Interviewer: The target is uncharacterized protein 029R from Invertebrate iridescent virus 6: MVERLGIAVEDRSPKLRKQAIRERFVLFKKNTERVEKYEYYAIRGQSIYINGRLSKLQSERYPKMIILLDIFCQPNPRNLFLRFKERIDGKSEWENNFTYAGNNIGCTKEMESDMIRIFNELDDEKRDV

The starting minibinder is: MREIRRRLQELIRGFSRISTELLYAAIALQEAFERDRSPEGVARTLARIEEYEAELRRLQAAQ

The two are predicted to dock like this:
Amino acid sequence: MVERLGIAVEDRSPKLRKQAIRERFVLFKKNTERVEKYEYYAIRGQSIYINGRLSKLQSERYPKMIILLDIFCQPNPRNLFLRFKERIDGKSEWENNFTYAGNNIGCTKEMESDMIRIFNELDDEKRDV
Amino acid sequence: MREIRRRLQELIRGFSRISTELLYAAIALQEAFERDRSPEGVARTLARIEEYEAELRRLQAAQ
Repeated sequence: MVERLGIAVEDRSPKLRKQAIRERFVLFKKNTERVEKYEYYAIRGQSIYINGRLSKLQSERYPKMIILLDIFCQPNPRNLFLRFKERIDGKSEWENNFTYAGNNIGCTKEMESDMIRIFNELDDEKRDV
Repeated sequence: MREIRRRLQELIRGFSRISTELLYAAIALQEAFERDRSPEGVARTLARIEEYEAELRRLQAAQ
């Protein structure tokens, strides 16, 4: 009566690594008082370090930040942001509406909900856990 | 599992606008869920989600 591993074949990285639980992707809106070219920021890292980093960013730079997404990722959280860029790059209607500098993301307020939806869709495509 | 994650994301986003304390409590709940997906762990997570959803509604109503 051993549990079958049929779905384990789908995992890009073995689920037994559990690195997705330890790696987090956080997207937040800076909400600065002055208009900034990049109003959004994406960070990733091991879960144990992310809370401290968020707390420090909030207290020192972005006191009005609002977290839009906090995802426990598959083993490569940078891959989620890369996949986002690839998804946008293939859609001419969107590729001129998003700009990037390192981990900064710029877009209009009207595109914010689309950005969130696209990240969620990309995360859902993994189907792991 | 995906519904649980969606509800956790909505809690995190909602509390982020209202209370840093509750934001980090919701993040901790998400971490606990990802660490223990046994039937017992899932049941605890679901119960806590319901409690936090009720609290978020109360806080949003109170402005």

How does it sit on the target?

Designer: The structures and binding effects are all predicted from modelled interfaces, not measured. The binder's first helix lies along a target strand, where binder Gln9, Arg13 and Ser16 hydrogen-bond to the backbone of target Asp70, Leu68 and Ile67, respectively. Binder Arg2 forms a salt bridge with target Asp124. On the second helix, Gln30, Glu31 and Glu34 gather around target Phe72.

Interviewer: Does changing binder arginine 5 to alanine, arginine 17 to methionine and tyrosine 24 to asparagine make a poorer binder?

Designer: Yes, a far poorer one is predicted. Originally, Arg5 grazes target Asp128, Arg17 rests on target Ile66, and Tyr24 meets target Asn51. The variant has no reliable placement, and the blame can't be assigned to one mutation.

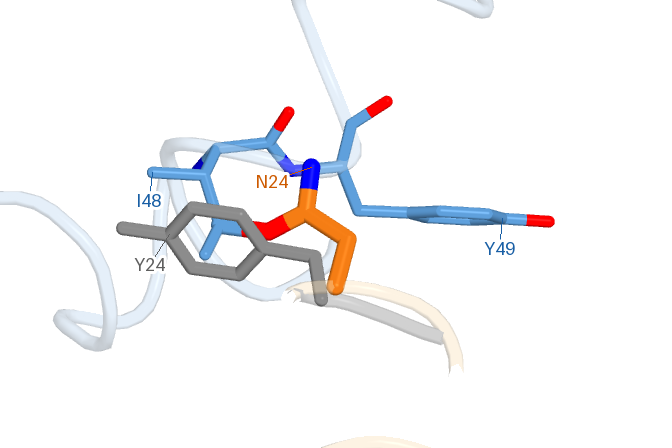
Tyrosine 24 to asparagine, with the old side chain in gray overlaid on the new pose, the new one in orange, and target Ile48 and Tyr49 in blue. Only one of the repeated predictions is pictured each time, with dashes for its possible hydrogen bonds; the text counts only contacts that most of the models share.

Interviewer: What consequence does arginine 13 to isoleucine have?

Designer: Predicted binding becomes much weaker, with no convincing pose. Isoleucine's side chain cannot replace arginine's hydrogen bond to the target Leu68 backbone, which may help position the helix.

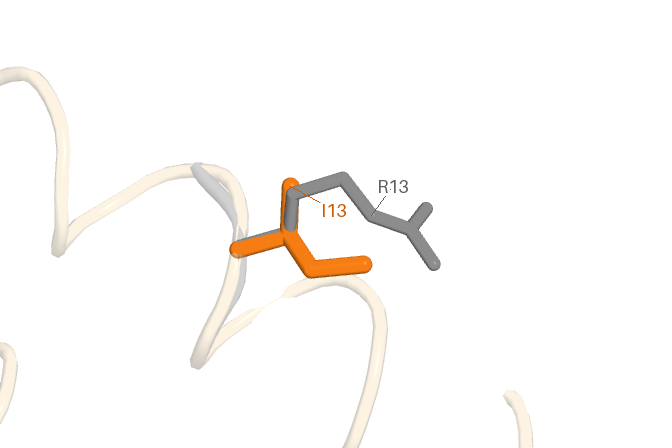
Arginine 13 to isoleucine, overlaid on the new pose, with no target residue close enough to draw.

Interviewer: What is the expected outcome of glutamine 30 to leucine?

Designer: Likely much improved. Glutamine hydrogen-bonds to target Asp70, both side chain and backbone, and touches Phe72. Leucine gives up those bonds and packs against both residues. A nonpolar side chain probably suits the aromatic ring and costs less to remove from water. This becomes the working design.

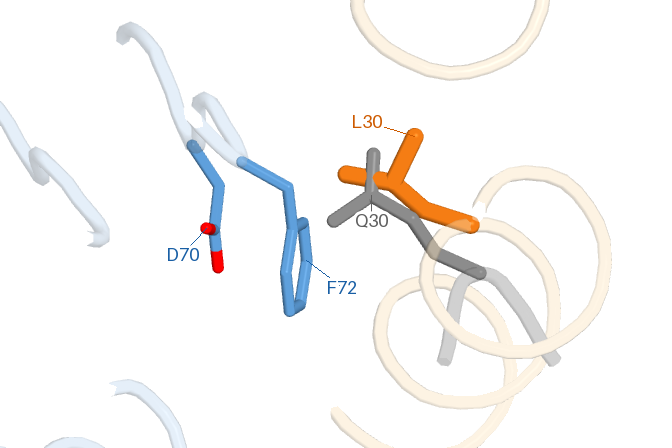
Glutamine 30 to leucine, beside target Asp70 and Phe72.

Interviewer: What happens to affinity with tyrosine 24 to phenylalanine?

Designer: Predicted affinity falls sharply, so tyrosine stays. Both rings contact target Asn51, but binder Gln9, Arg13 and Leu30 lose packing along the target strand while other contacts appear. Removing the hydroxyl may shift the fit, though the local contacts don't explain why.

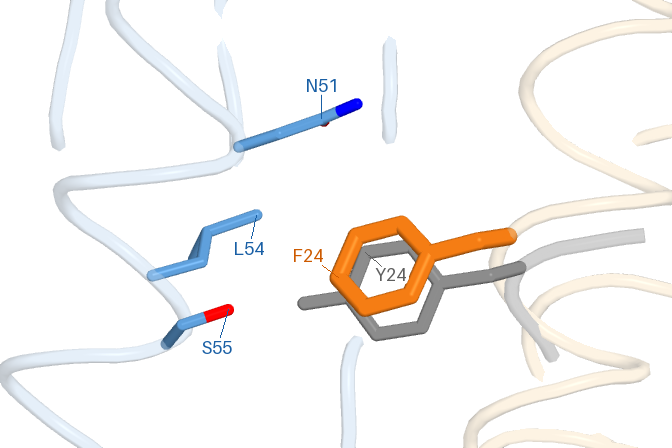
Tyrosine 24 to phenylalanine, near target Asn51, Leu54 and Ser55.

Interviewer: Is a variant with arginine 2 to lysine, isoleucine 12 to tryptophan and glutamate 31 to phenylalanine a poorer binder?

Designer: Yes, far poorer by prediction, and its position is uncertain. The original residues meet target Asp124, Ile67 and Phe72, respectively. Lysine keeps the positive charge, while the two large rings could crowd the interface, but their effects aren't separated.

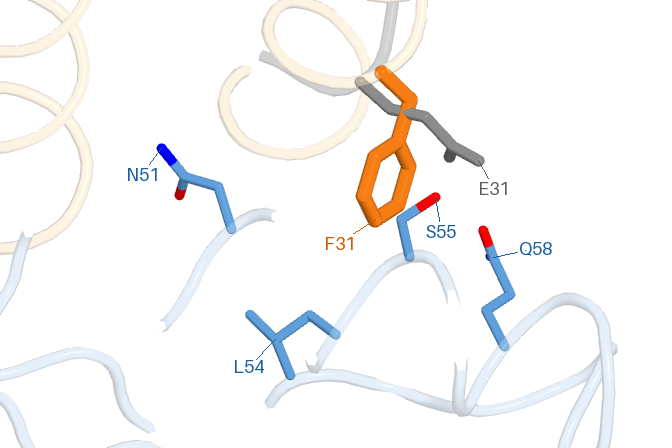
Glutamate 31 to phenylalanine, overlaid on the new pose near target Asn51, Leu54, Ser55 and Gln58.

Interviewer: What does arginine 35 to glutamate do to binding?

Designer: Computed binding becomes slightly weaker, so arginine stays. Glutamate keeps the contact with target Leu16 and adds Gln19, while binder Leu30 loses its packing against target Asp70. Reversing this charge seems to matter little.

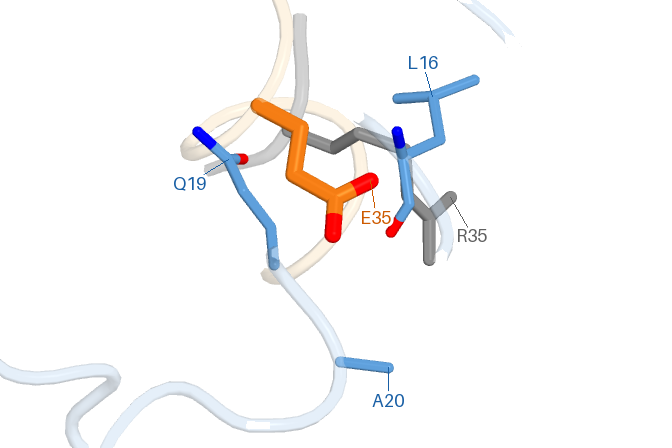
Arginine 35 to glutamate, near target Leu16, Gln19 and Ala20.

Interviewer: What should we expect from arginine 5 to methionine?

Designer: Binding is likely to be severely impaired. In the working design, Arg5 forms a salt bridge with target Asp124 and lies against target Arg127. Methionine removes that like-charge pairing, yet no dependable pose emerges. The long, charged side chain apparently gives more than it costs.

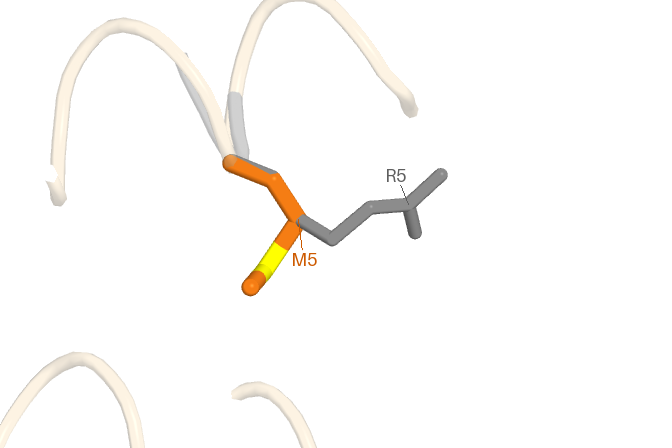
Arginine 5 to methionine, overlaid on the new pose, with no target residue within drawing range.

Interviewer: How does affinity respond to threonine 20 to asparagine?

Designer: Modelled affinity rises. Threonine only brushes target Gln58, whereas asparagine hydrogen-bonds to it, plausibly because its amide reaches farther. Asn20 joins Leu30 in the working design.

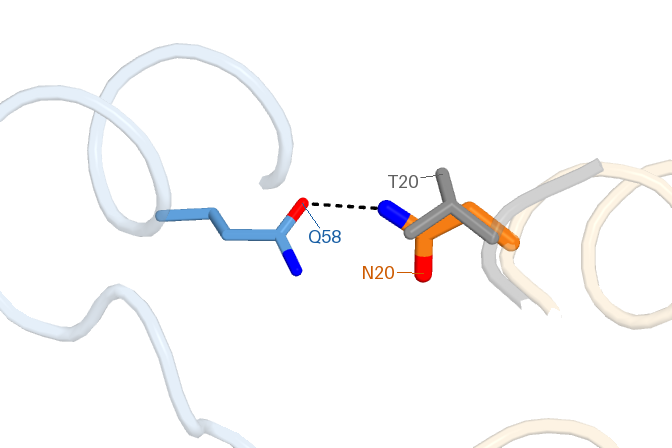
Threonine 20 to asparagine, beside target Gln58.

Interviewer: Does returning leucine 30 to glutamine give a poorer binder?

Designer: Yes, the prediction is much poorer. Glutamine regains its bond to the target Asp70 backbone and still touches Phe72, and salt bridges appear elsewhere. These apparently fail to make up for leucine's nonpolar packing, so Leu30 stays.

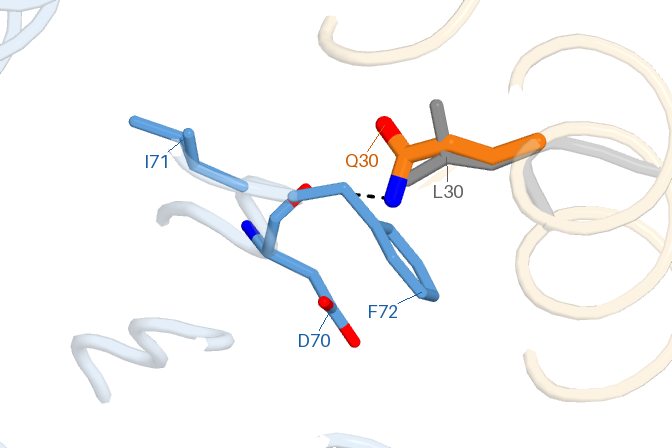
Leucine 30 to glutamine, beside target Asp70, Ile71 and Phe72.

Interviewer: What follows from asparagine 20 to threonine, leucine 23 to alanine and alanine 25 to leucine?

Designer: Predicted binding is essentially unchanged. Thr20 trades the hydrogen bond to target Gln58 for one to the target Met65 backbone. Ala23 loses most of leucine's contact with target Ile67, and position 25 makes no lasting contact either way. Gains and losses may cancel, and the working design stands.

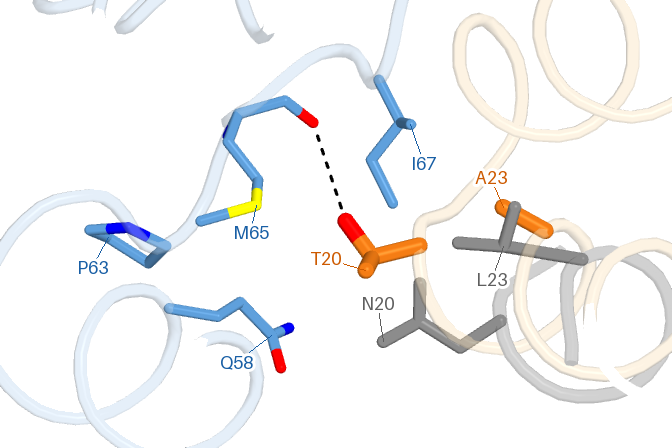
Asparagine 20 to threonine and leucine 23 to alanine, near target Gln58, Pro63, Met65 and Ile67.

Interviewer: What is the outlook for arginine 5 to aspartate, arginine 17 to isoleucine and arginine 35 to glutamate?

Designer: Likely greatly impaired, with no trustworthy pose. Beforehand, Arg5 touches target Arg127, Arg17 meets target Ile66, and Arg35 reaches target Leu16 and Gln19. The large shift toward negative charge may suit a site containing Asp70 and Asp124 poorly.

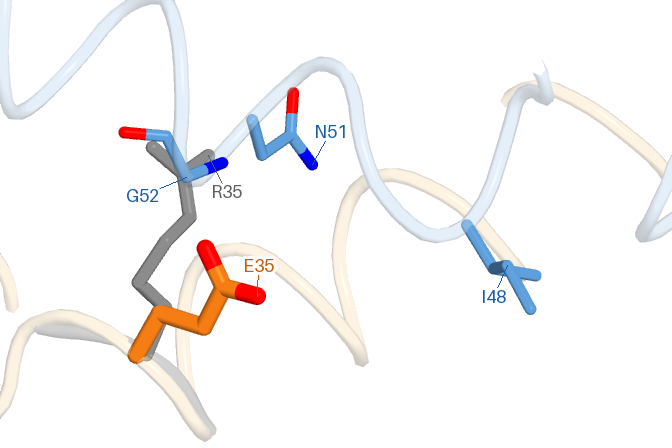
Arginine 35 to glutamate, overlaid on the new pose near target Ile48, Asn51 and Gly52.

Interviewer: What happens to affinity with arginine 13 to leucine, asparagine 20 to valine and leucine 30 to arginine?

Designer: Computed affinity falls steeply, and the placement becomes unreliable. The mutations remove the groups that hydrogen-bond to target Leu68 and Gln58 and put a charge where leucine meets target Phe72. Any of these could contribute.

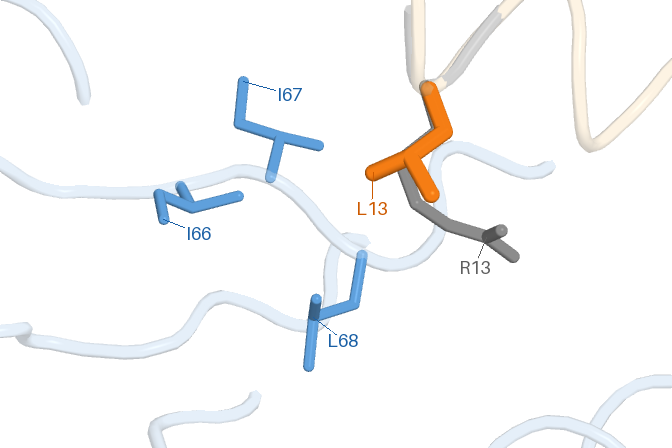
Arginine 13 to leucine, overlaid on the new pose near target Ile66, Ile67 and Leu68.

Interviewer: Is the variant with serine 19 to arginine, asparagine 20 to threonine and leucine 23 to alanine a poorer binder?

Designer: No, it is predicted to be better, and it becomes the working design. Thr20 gives up the hydrogen bond to target Gln58, but packs against Gln58 and Met65 and bonds to the Met65 backbone. Ala23 only skims target Ile67. Binder Arg17 gains a salt bridge with target Glu112, and binder Tyr24 leaves target Asn51 to bond with Gln58.

Much of this also occurs in the earlier Thr20 and Ala23 variant, which has Ser19 and Leu25. Neither serine nor arginine at 19 holds a target contact, so the contacts don't fully explain the gain.

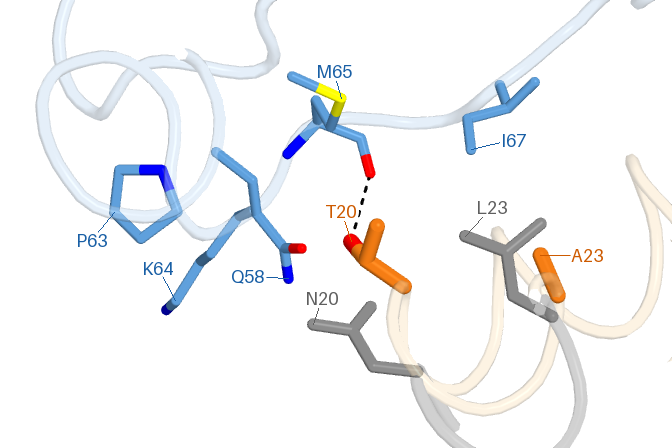
Asparagine 20 to threonine and leucine 23 to alanine, overlaid on the new pose near target Gln58, Met65 and Ile67.

Interviewer: What consequence does arginine 13 to leucine have on its own?

Designer: Modelled binding becomes weaker, so arginine stays. Leucine still packs against target Leu68, but loses the backbone hydrogen bond and the contact with target Ile116. Arginine's reach and polar tip both seem useful.

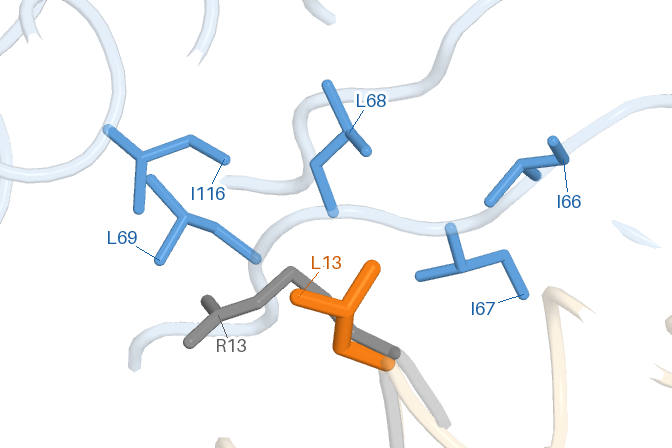
Arginine 13 to leucine, near target Ile66 through Leu69 and Ile116.

Interviewer: What is expected from arginine 19 to aspartate, glutamate 21 to arginine and leucine 46 to glutamate?

Designer: Binding is likely comparable, and the mutations aren't kept. Positions 19 and 46 have no persistent target contact before or after. Binder positions 21 and 24 lose their hydrogen bonds to target Gln58, while Tyr24 settles against target Asn51 and Leu54, perhaps compensating.

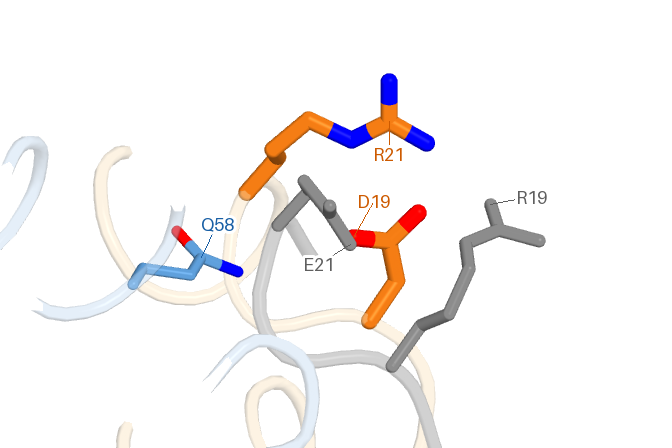
Glutamate 21 to arginine and arginine 19 to aspartate, with target Gln58.

Interviewer: Where does affinity go with serine 16 to glutamine?

Designer: It drops a long way in the prediction. Serine fits against target Ile66 and Ile67 and bonds to the Ile67 backbone. Glutamine instead touches target Leu69, with the binder in a different pose. It is probably too long for the original close approach.

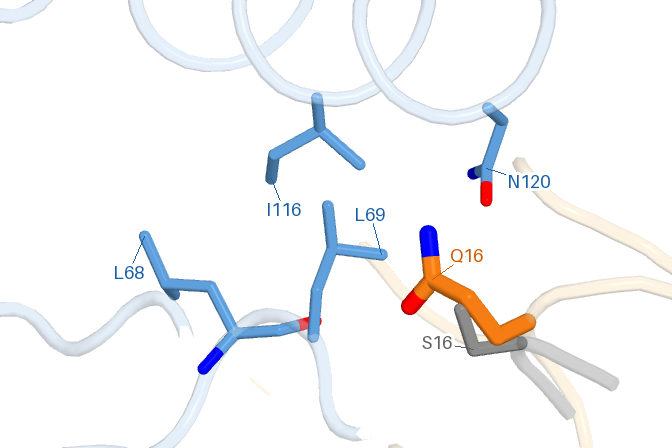
Serine 16 to glutamine, overlaid on the new pose near target Leu68, Leu69, Ile116 and Asn120.

Interviewer: Does isoleucine 12 to lysine make a poorer binder?

Designer: Yes, a far poorer one is expected, with no clear pose. Ile12 rests against target Ile67, and lysine would presumably bury a charge at that nonpolar contact.

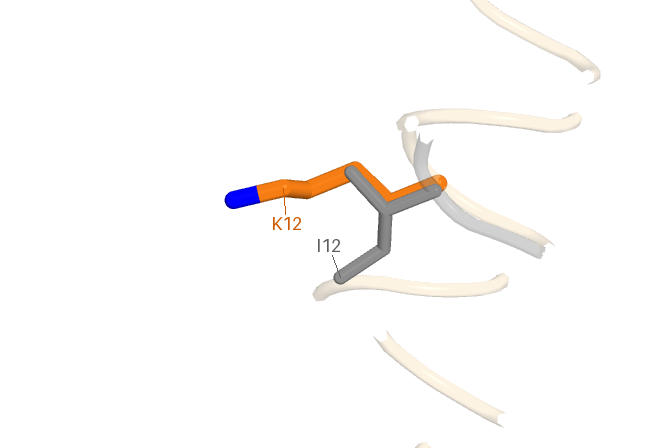
Isoleucine 12 to lysine, overlaid on the new pose, with no target residue near enough to show.

Interviewer: What is the effect of arginine 13 to isoleucine, arginine 19 to aspartate and leucine 30 to glutamine?

Designer: Predicted binding becomes much weaker, and the binder can't be placed with confidence. Arg19 has no regular partner, but Arg13 engages target Leu68 and Ile116, and Leu30 meets target Asp70 and Phe72. The mutations at 13 and 30 each do harm alone in earlier variants, making them the likely causes.

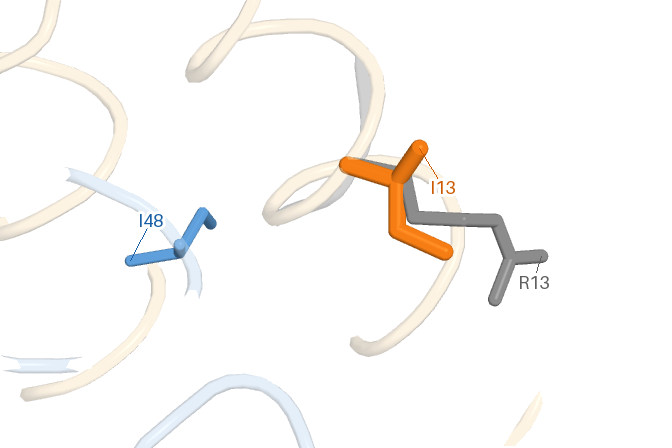
Arginine 13 to isoleucine, overlaid on the new pose near target Ile48.

Interviewer: Which design comes out best overall?

Designer: The one carrying serine 19 to arginine, leucine 23 to alanine and glutamine 30 to leucine, with the original threonine back at 20. It is predicted to bind far better than the start, with a confidently modelled interface: MREIRRRLQELIRGFSRIRTELAYAAIALLEAFERDRSPEGVARTLARIEEYEAELRRLQAAQ

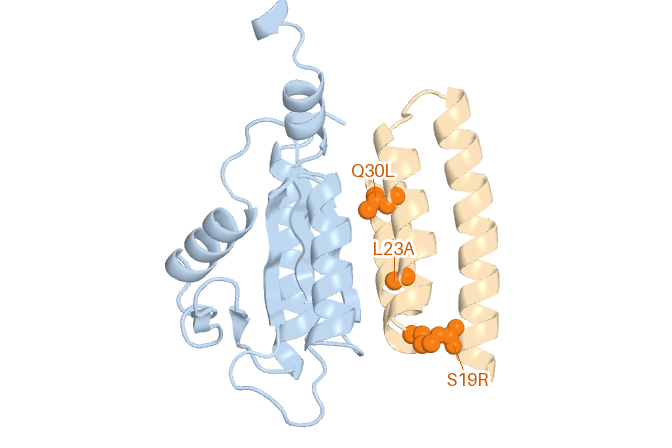
The final complex, with the target in pale blue, the binder in pale orange, and side chains that differ from the start as orange spheres.

Interviewer: So what does this target want from a binder?

Designer: The predictions favor hydrogen bonds to the backbone of the target strand, supplied by binder Gln9, a long Arg13 and a small Ser16. They also favor nonpolar side chains at binder 12, against target Ile67, and at 30, against target Phe72, where leucine is the best-supported gain.

Around that core, the preferred design has arginines at 2 and 17 paired with target Asp124 and Glu112, another at 5 near the target's tail, and polar groups at 20 and 24 near target Gln58. Binder positions 19, 21, 23, 25 and 46 look more tolerant, though that evidence comes only from combined mutations.

The predictions argue against a longer side chain at 16, a charged lysine at 12, glutamine at 30, nonpolar replacements for Arg5 or Arg13, and removing the hydroxyl of Tyr24.